Nanobody design against the flagellar protein FliT

The target was the flagellar protein FliT from Piscirickettsiaceae: MTPAFLNCLHESQLLLDLAQKGDWDAFIERHSAWSHQVDNVIQSSSKDEPEGTSIRQLLNDVDEIRSLIRHRMTELESQVSSGRQQKQAVKQYLK

The starting nanobody, numbered sequentially along its chain, was: QVQLQESGGGLVQPGGSLRLSCAASGTTLSDYLSGWYRQAPGKERELVASISRKGRKLYAESVEGRFTISRDNVKNTLYLQMNSLKPEDTAMYYCRDVYSDSWGQGTQVTVSS

Folding the sequences together gives this model.
């Protein structure tokens, strides 16, 4: 595993830990830099590549991170819908 | 406040073994990524090994198969077992709590023929 792949996997683990603990502010701050590192590593790895195990581990982390983001987006959409419903219910009690 | 205290460094012959310890207070090492880094004179600090919240371990290629990272959650302590030591492993070794971005003071490992 090259140092570049190691650094990407290391940052992936930090993002996963942050999401699992619910620290989304810190997650968002670090996600952009991680995404750039992943793109650079994948683009440059074809001929000088580490073993396929390294790239598979990275792609699995990318997939897990994407899944956590999708679940977070669904959660936030539900919170907005709930607030809209509560506002409508309060209006029914005002005459 | 987060405090990290490394120990276990020293002078050892090539092929020898050392076990580094990092006792933590003010943070829970099992909540976030933590790891060991090292810095040799004139070089940048590099990641040696890390362990995630769920126990996933990563190693630098240069130490894989020789070093083992572990964590004792009861003692809130991070370990690095270093076997088959080589002169190129000579460095100051640092413990890091990644969430708080806290570092210990370091412990010197010297592998001398």
């Amino acid at each position: 595993m090259t140092p570049a792949f190691l650094n990407c996997l290391h940052e992936s683990q930090l993002l996963l830990d942050l999401a699992q603990k619910g620290d989304w502010d810190a997650f968002i701050e670090r996600h952009s830099a991680w995404s750039h590192q992943v793109d650079n590593v994948i683009q440059s790895s074809s001929k000088d590549e580490p073993e396929g195990t390294s790239i598979r581990q990275l792609l699995n982390d990318v997939d897990e991170i994407r899944s956590l983001i999708r679940h977070r987006m669904t959660e936030l959409e539900s919170q907005v819908s709930s607030g809209r419903q509560q506002k409508q219910a309060v209006k029914q009690y005002l005459k | 406040q987060v405090q990290l205290q490394e120990s276990g460094g020293g002078l050892v012959q090539p092929g020898g073994s050392l076990r580094l310890s990092c006792a933590a207070s003010g943070t829970t090492l099992s909540d976030y990524l933590s790891g060991w880094y090292r810095q040799a004179p004139g070089k940048e600090r590099e990641l040696v090994a890390s362990i995630s919240r769920k126990g996933r371990k990563l190693y630098a290629e240069s130490v894989e198969g020789r070093f083992t990272i572990s964590r004792d959650n009861v003692k809130n302590t991070l370990y690095l077992q270093m076997n088959s030591l080589k002169p190129e492993d000579t460095a100051m070794y640092y413990c890091r709590d990644v969430y708080s971005d806290s570092w210990g003071q370091g412990t010197q490992v010297t592998v001398s023929s």

Every structure and binding outcome here came from computational prediction, and none was measured.

Candidate 1. With R53→K in CDR2, the nanobody was probably a weaker binder than the starting design, which remained the running best. R53 had hydrogen-bonded to the target's D17 through its backbone and to Q20, while resting against D17 and K21. The lysine variant could not be placed reliably on the target. Lysine keeps the positive charge, and the old contacts alone did not explain why it fared worse.

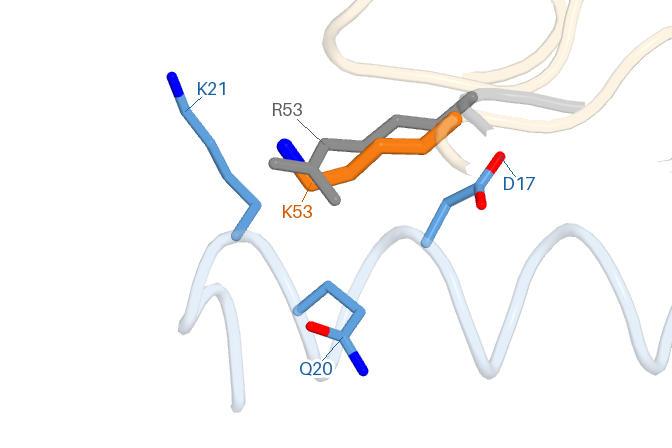
R53→K is shown near target D17, Q20 and K21, with the old side chain gray, the new one orange and the target's residues blue. Throughout, dashed lines are the polar contacts of just the one model drawn; the discussion ignores those that don't recur across predictions.

Candidate 2. The complex with the D31→T + L58→V variant was predicted to be less tight than the running best. In CDR1, D31 had formed a salt bridge with the target's K21, and in CDR2, L58 had lain against target L9 and H10. Threonine removes the charge and valine shortens the hydrophobic reach. With both changes made together and the variant's position uncertain, neither could be singled out.

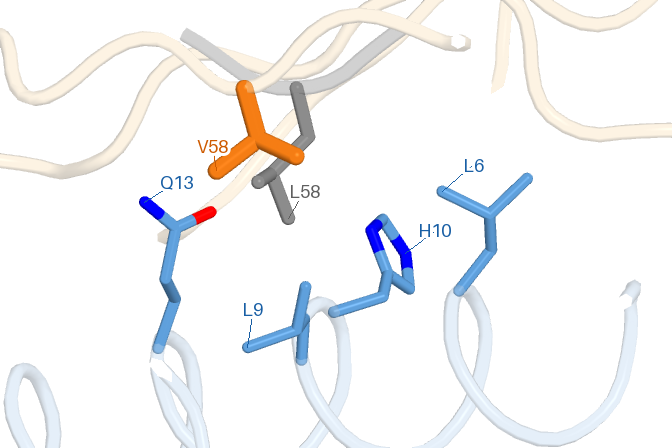
L58→V is shown with target L6, L9, H10 and Q13.

Candidate 3. The predicted effect of R96→Y on binding was negative. R96, in CDR3, had only grazed the target's H10, and the variant had no dependable binding geometry. So slight a contact did not account for the loss, although a rigid ring in place of a flexible, charged chain might have disturbed neighbouring binder residues.

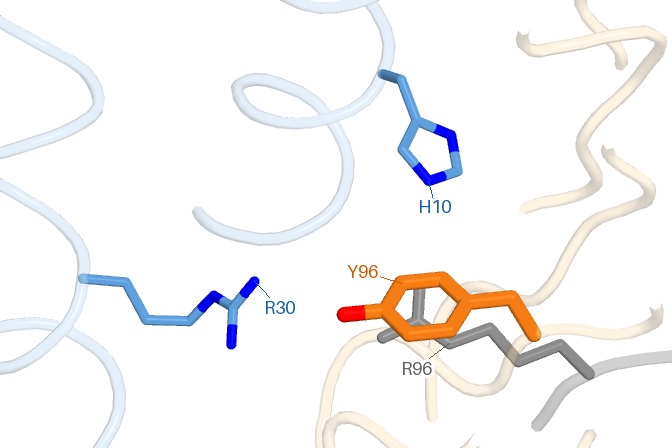
R96→Y is shown with target H10 and R30.

Candidate 4. Versus the running best, the V98→T variant was probably the stronger binder, and the change was carried forward. This CDR3 position sat against the target's L14 both before and after, while the binder's K54 gained contact with target Q20. Threonine keeps valine's branched shape but trades a methyl for a hydroxyl. That may suit a spot where polar target residues border L14, though no new hydrogen bond appeared at this stage.

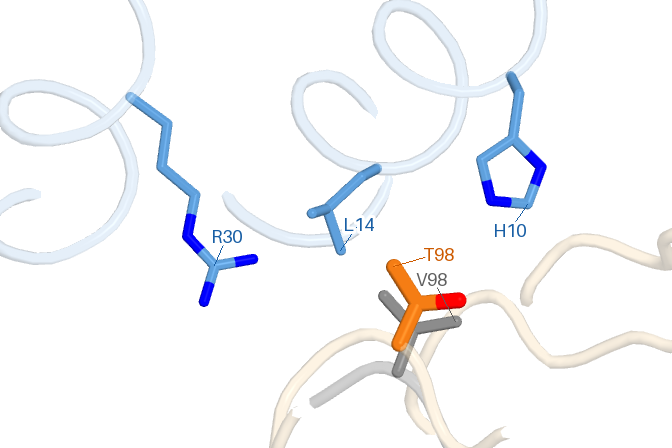
V98→T is shown with target H10, L14 and R30.

Candidate 5. The L33→Y variant was predicted to bind far less tightly than the running best. L33, in CDR1, had nestled among the target's H10, Q13 and L14, with a backbone hydrogen bond to D17. No trustworthy complex emerged with tyrosine. The likely reading was that this spot on the target helix had room for a compact aliphatic side chain but not for a long aromatic one.

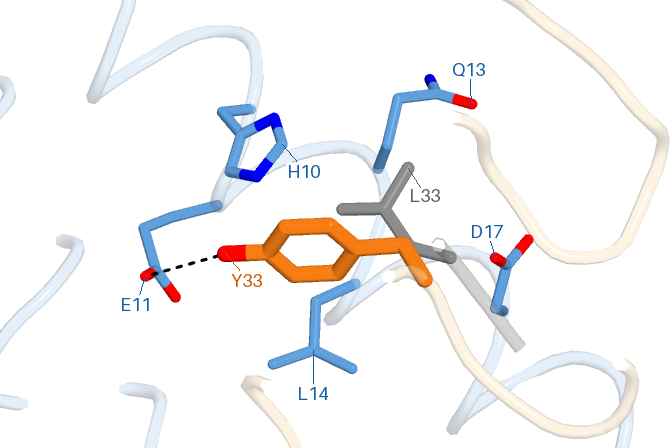
L33→Y is shown with target H10, E11, Q13, L14 and D17.

Candidate 6. The computed effect of S50→I was strongly negative. The small CDR2 serine had hydrogen-bonded to the target's H10, and the variant could not be positioned with any certainty. Isoleucine has no hydroxyl to offer the histidine and takes up much more space, so lost bonding, crowding or both could have been responsible.

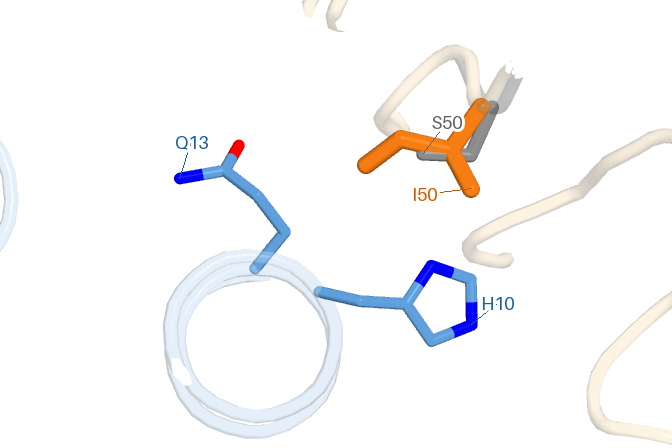
S50→I is shown with target H10 and Q13, with the variant laid onto the earlier design's pose.

Candidate 7. Against the running best, the Y32→F variant was probably the weaker binder. In CDR1, Y32 had touched the target's D17, L18 and K21. Phenylalanine kept L18 and K21 but lost D17, and a new hydrogen bond from the binder's R56 to target Q13 evidently did not compensate. Since the rings differ only by a hydroxyl, that group may have helped seat tyrosine among the charged residues.

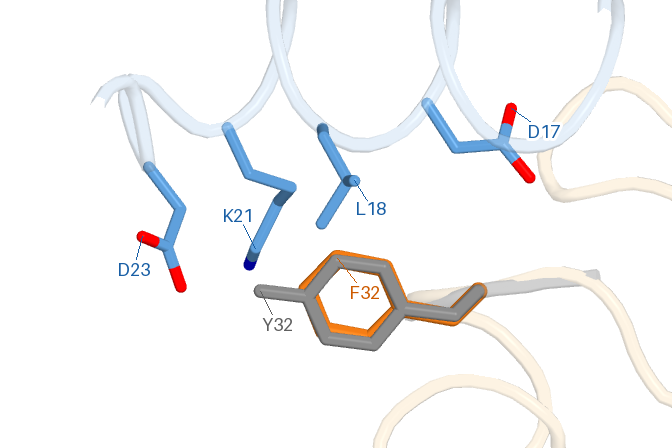
Y32→F is shown with target D17, L18, K21 and D23.

Candidate 8. The L33→W + K54→F variant was expected to bind far less tightly than the running best. L33 had occupied the spot among target H10, Q13 and L14, and K54 in CDR2 had leaned on Q20. The model gave no reliable arrangement for the new rings. Crowding at position 33 would agree with the tyrosine result, but the share due to K54→F remained unknown.

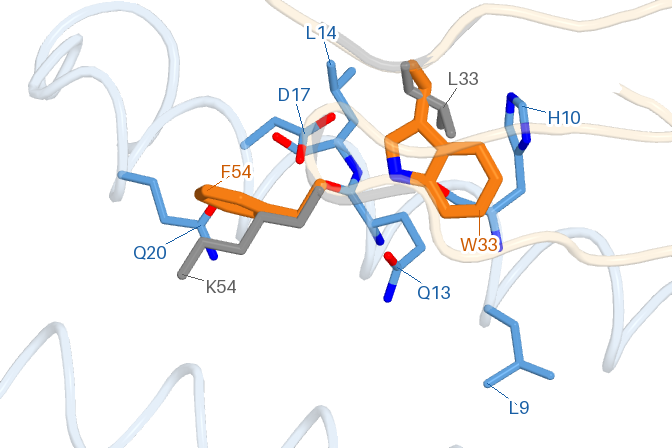
L33→W + K54→F is shown with target L9, H10, Q13, L14, D17 and Q20, with the variant laid onto the earlier design's pose.

Candidate 9. Together, S52→D + R53→Y had a negative predicted effect on binding. In CDR2, S52 had rested on the target's Q13, while R53 had met D17 and K21 and bonded to D17 through its backbone. The variant's placement was uncertain. An aspartate near the acidic D17 could have been repelled, or the tyrosine could have fitted poorly, and the pairing left these possibilities unresolved.

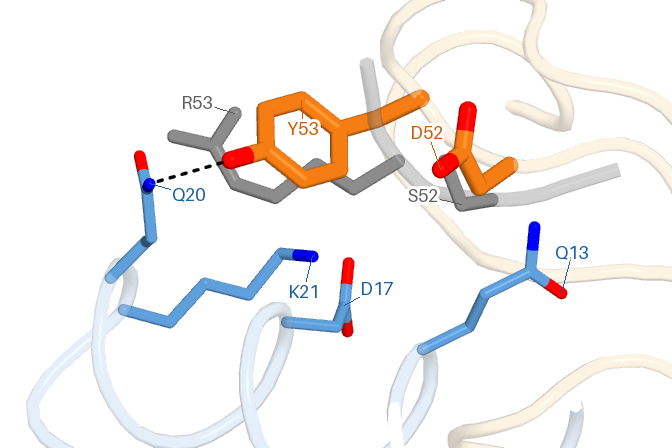
S52→D + R53→Y is shown with target Q13, D17, Q20 and K21.

Candidate 10. Versus the running best, the R56→S variant was probably a much weaker binder. R56 had reached from CDR2 past the target's Q13, touching it, to form a salt bridge with target D61. Serine is too short and lacks the charge to do the same, and no convincing complex was found. This suggested that the long, positive side chain was an important anchor.

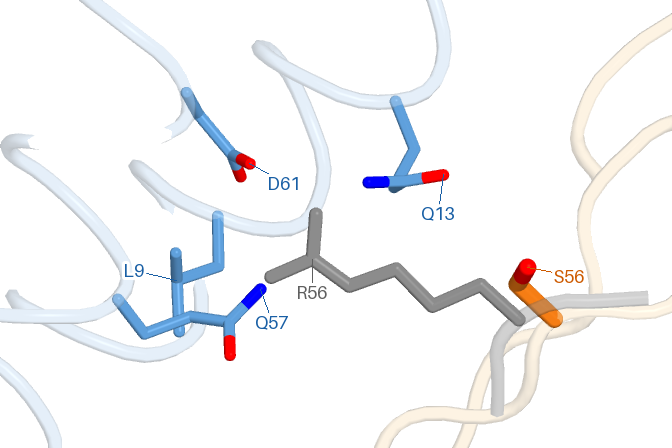
R56→S is shown with target L9, Q13, Q57 and D61.

Candidate 11. The R53→G + Y99→I variant was predicted to bind more tightly, and it became the running best. Glycine gave up the arginine's side-chain contacts with target D17 and K21 but kept the backbone hydrogen bond to D17. In CDR3, isoleucine likewise gave up the tyrosine's contact with target L18 and hydrogen bond to D23, while keeping a backbone bond to R30. The contacts did not explain the gain, but they suggested that neither large side chain was essential.

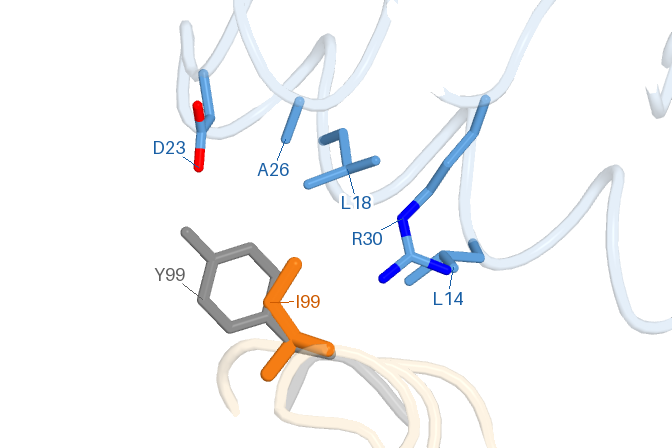
Y99→I is shown with target L14, L18, D23, A26 and R30.

Candidate 12. The modelled effect of Y32→P was negative. Where tyrosine had covered the target's D17, L18 and K21, proline only brushed D17. Its binder neighbours suffered too, with D31 losing its salt bridge to K21 and L33 its backbone hydrogen bond to D17. Proline probably both removed a useful contact surface and bent CDR1 out of its binding shape.

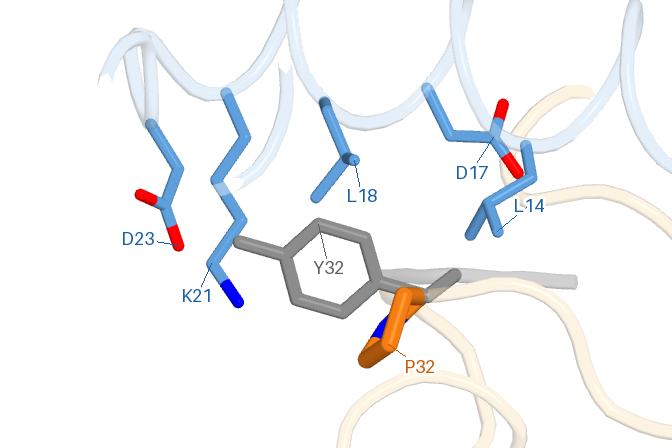
Y32→P is shown with target L14, D17, L18, K21 and D23.

Candidate 13. The L33→I variant was probably a stronger binder than the running best, and it took over that place. Isoleucine kept leucine's contacts with target H10, Q13 and L14 and the backbone bond to D17. In addition, the binder's Y32 now reached L14, and T98 hydrogen-bonded to H10. Branching closer to the backbone, with no added bulk, may have let the surrounding residues settle better against the helix.

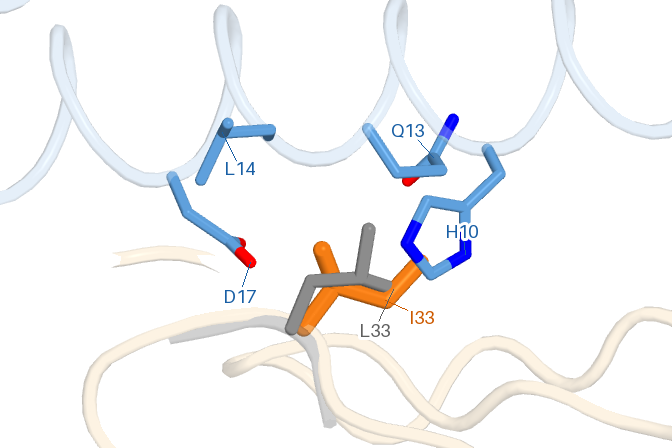
L33→I is shown with target H10, Q13, L14 and D17.

Candidate 14. The complex with the I33→P variant was computed to be less tight than the running best. Proline touched target Q13, L14 and D17 but lost H10 and the hydrogen bond to D17, as expected of a residue with no backbone NH. The binder's L58 shifted from H10 to L6, and its framework E61 rearranged against target M1. The missing backbone bond and reduced cover of H10 were the likely costs.

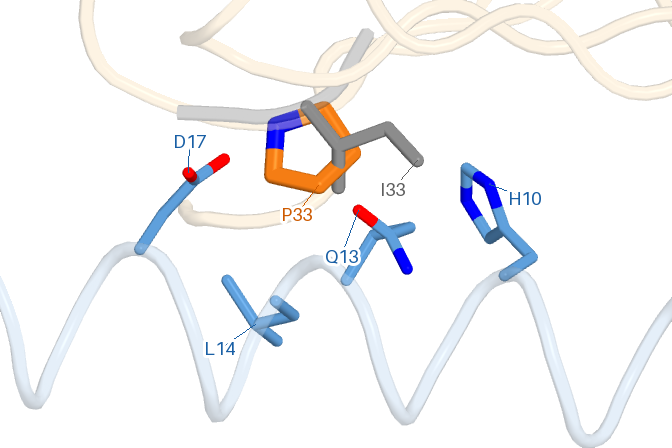
I33→P is shown with target H10, Q13, L14 and D17.

Candidate 15. The predicted effect of S52→A was about neutral, and serine was retained. Alanine rested on the target's Q13 just as serine had. The hydroxyl thus appeared dispensable here, with either small, uncharged side chain able to make the contact.

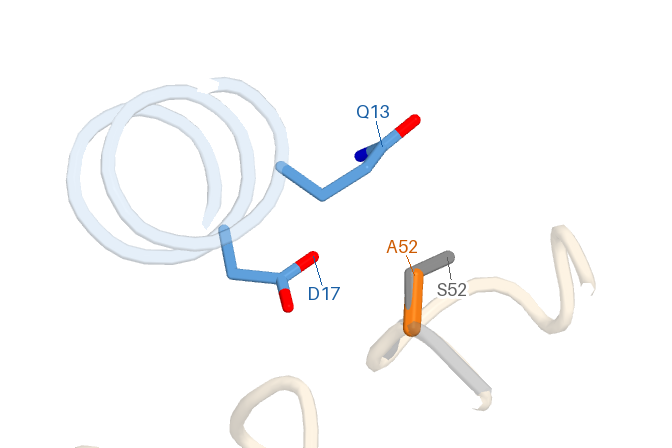
S52→A is shown with target Q13 and D17.

Candidate 16. The G53→R variant was probably about as good a binder as the running best, which kept its glycine. Arginine preserved the backbone bond to target D17 and regained contact with D17 and K21, but put its positive charge close to K21. Elsewhere, the binder's Y32 gained a hydrogen bond to D23, and R56 traded packing against Q13 for a hydrogen bond. Gains and repulsion may have cancelled. The tie also hinted that Y99→I had driven the gain in candidate 11, although position 33 had changed since.

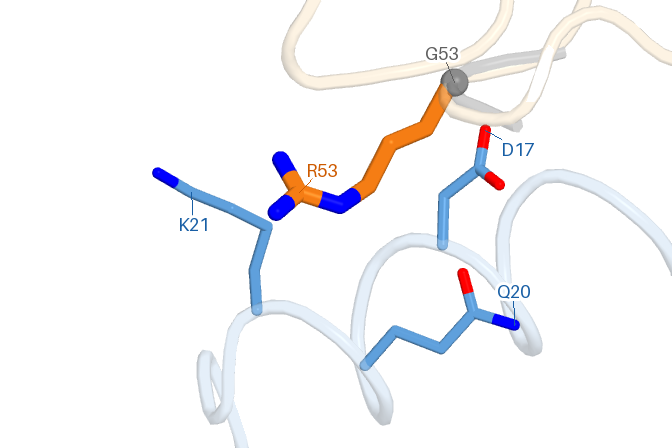
G53→R is shown with target D17, Q20 and K21.

Candidate 17. The D31→K variant was predicted to bind about as tightly as the running best, and it was not adopted. Lysine still touched the target's K21, but the salt bridge was gone. Tolerance of a reversed charge implied that this bridge contributed little. It also cast suspicion on L58→V in candidate 2, though threonine at position 31 was never tested alone.

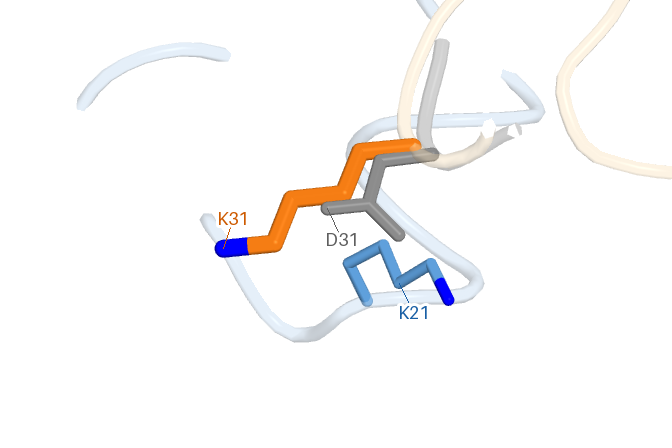
D31→K is shown with target K21.

The overall best design was candidate 13, carrying L33→I + R53→G + V98→T + Y99→I. It had a confidently modelled interface and was predicted to bind far better than the start. Its sequence was: QVQLQESGGGLVQPGGSLRLSCAASGTTLSDYISGWYRQAPGKERELVASISGKGRKLYAESVEGRFTISRDNVKNTLYLQMNSLKPEDTAMYYCRDTISDSWGQGTQVTVSS

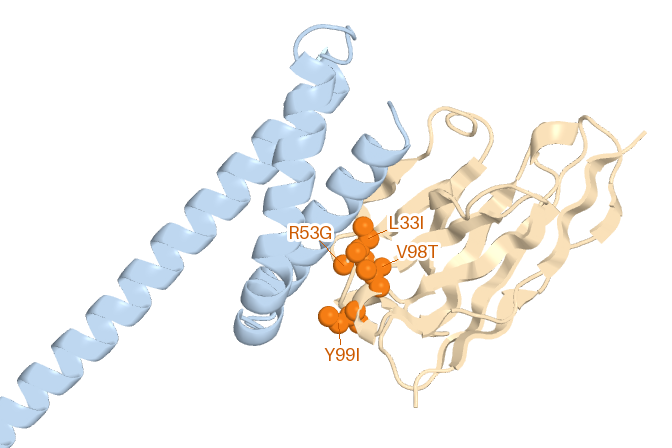
The whole final complex is shown with the target pale blue, the binder pale orange and the side chains that differ from the start as orange spheres.

The predictions favored a binder that followed the target's helical face from L6 to K21. At its centre, they favored a compact aliphatic residue at binder position 33, with isoleucine the best tried, against target H10, Q13 and L14. Small hydroxyl side chains, S50 and T98, suited target H10. They also favored tyrosine at binder position 32 over target L14, D17, L18 and K21, and a long, positive R56 reaching target Q13, Q57 and D61. The binder's L47 and L58 covered the stretch around target L6, L9 and H10, although their individual contributions were not isolated.

Backbone hydrogen bonds ran from binder positions 33 and 53 to target D17 and from position 99 to target R30, and neither 53 nor 99 needed its original large side chain. There was latitude for aspartate or lysine at binder position 31, serine or alanine at 52, and glycine or arginine at 53. The predictions weighed most heavily against an aromatic ring at 33, isoleucine in place of S50 and serine in place of R56. They also disfavored proline at 32 or 33, phenylalanine at 32, lysine at 53 and tyrosine at 96.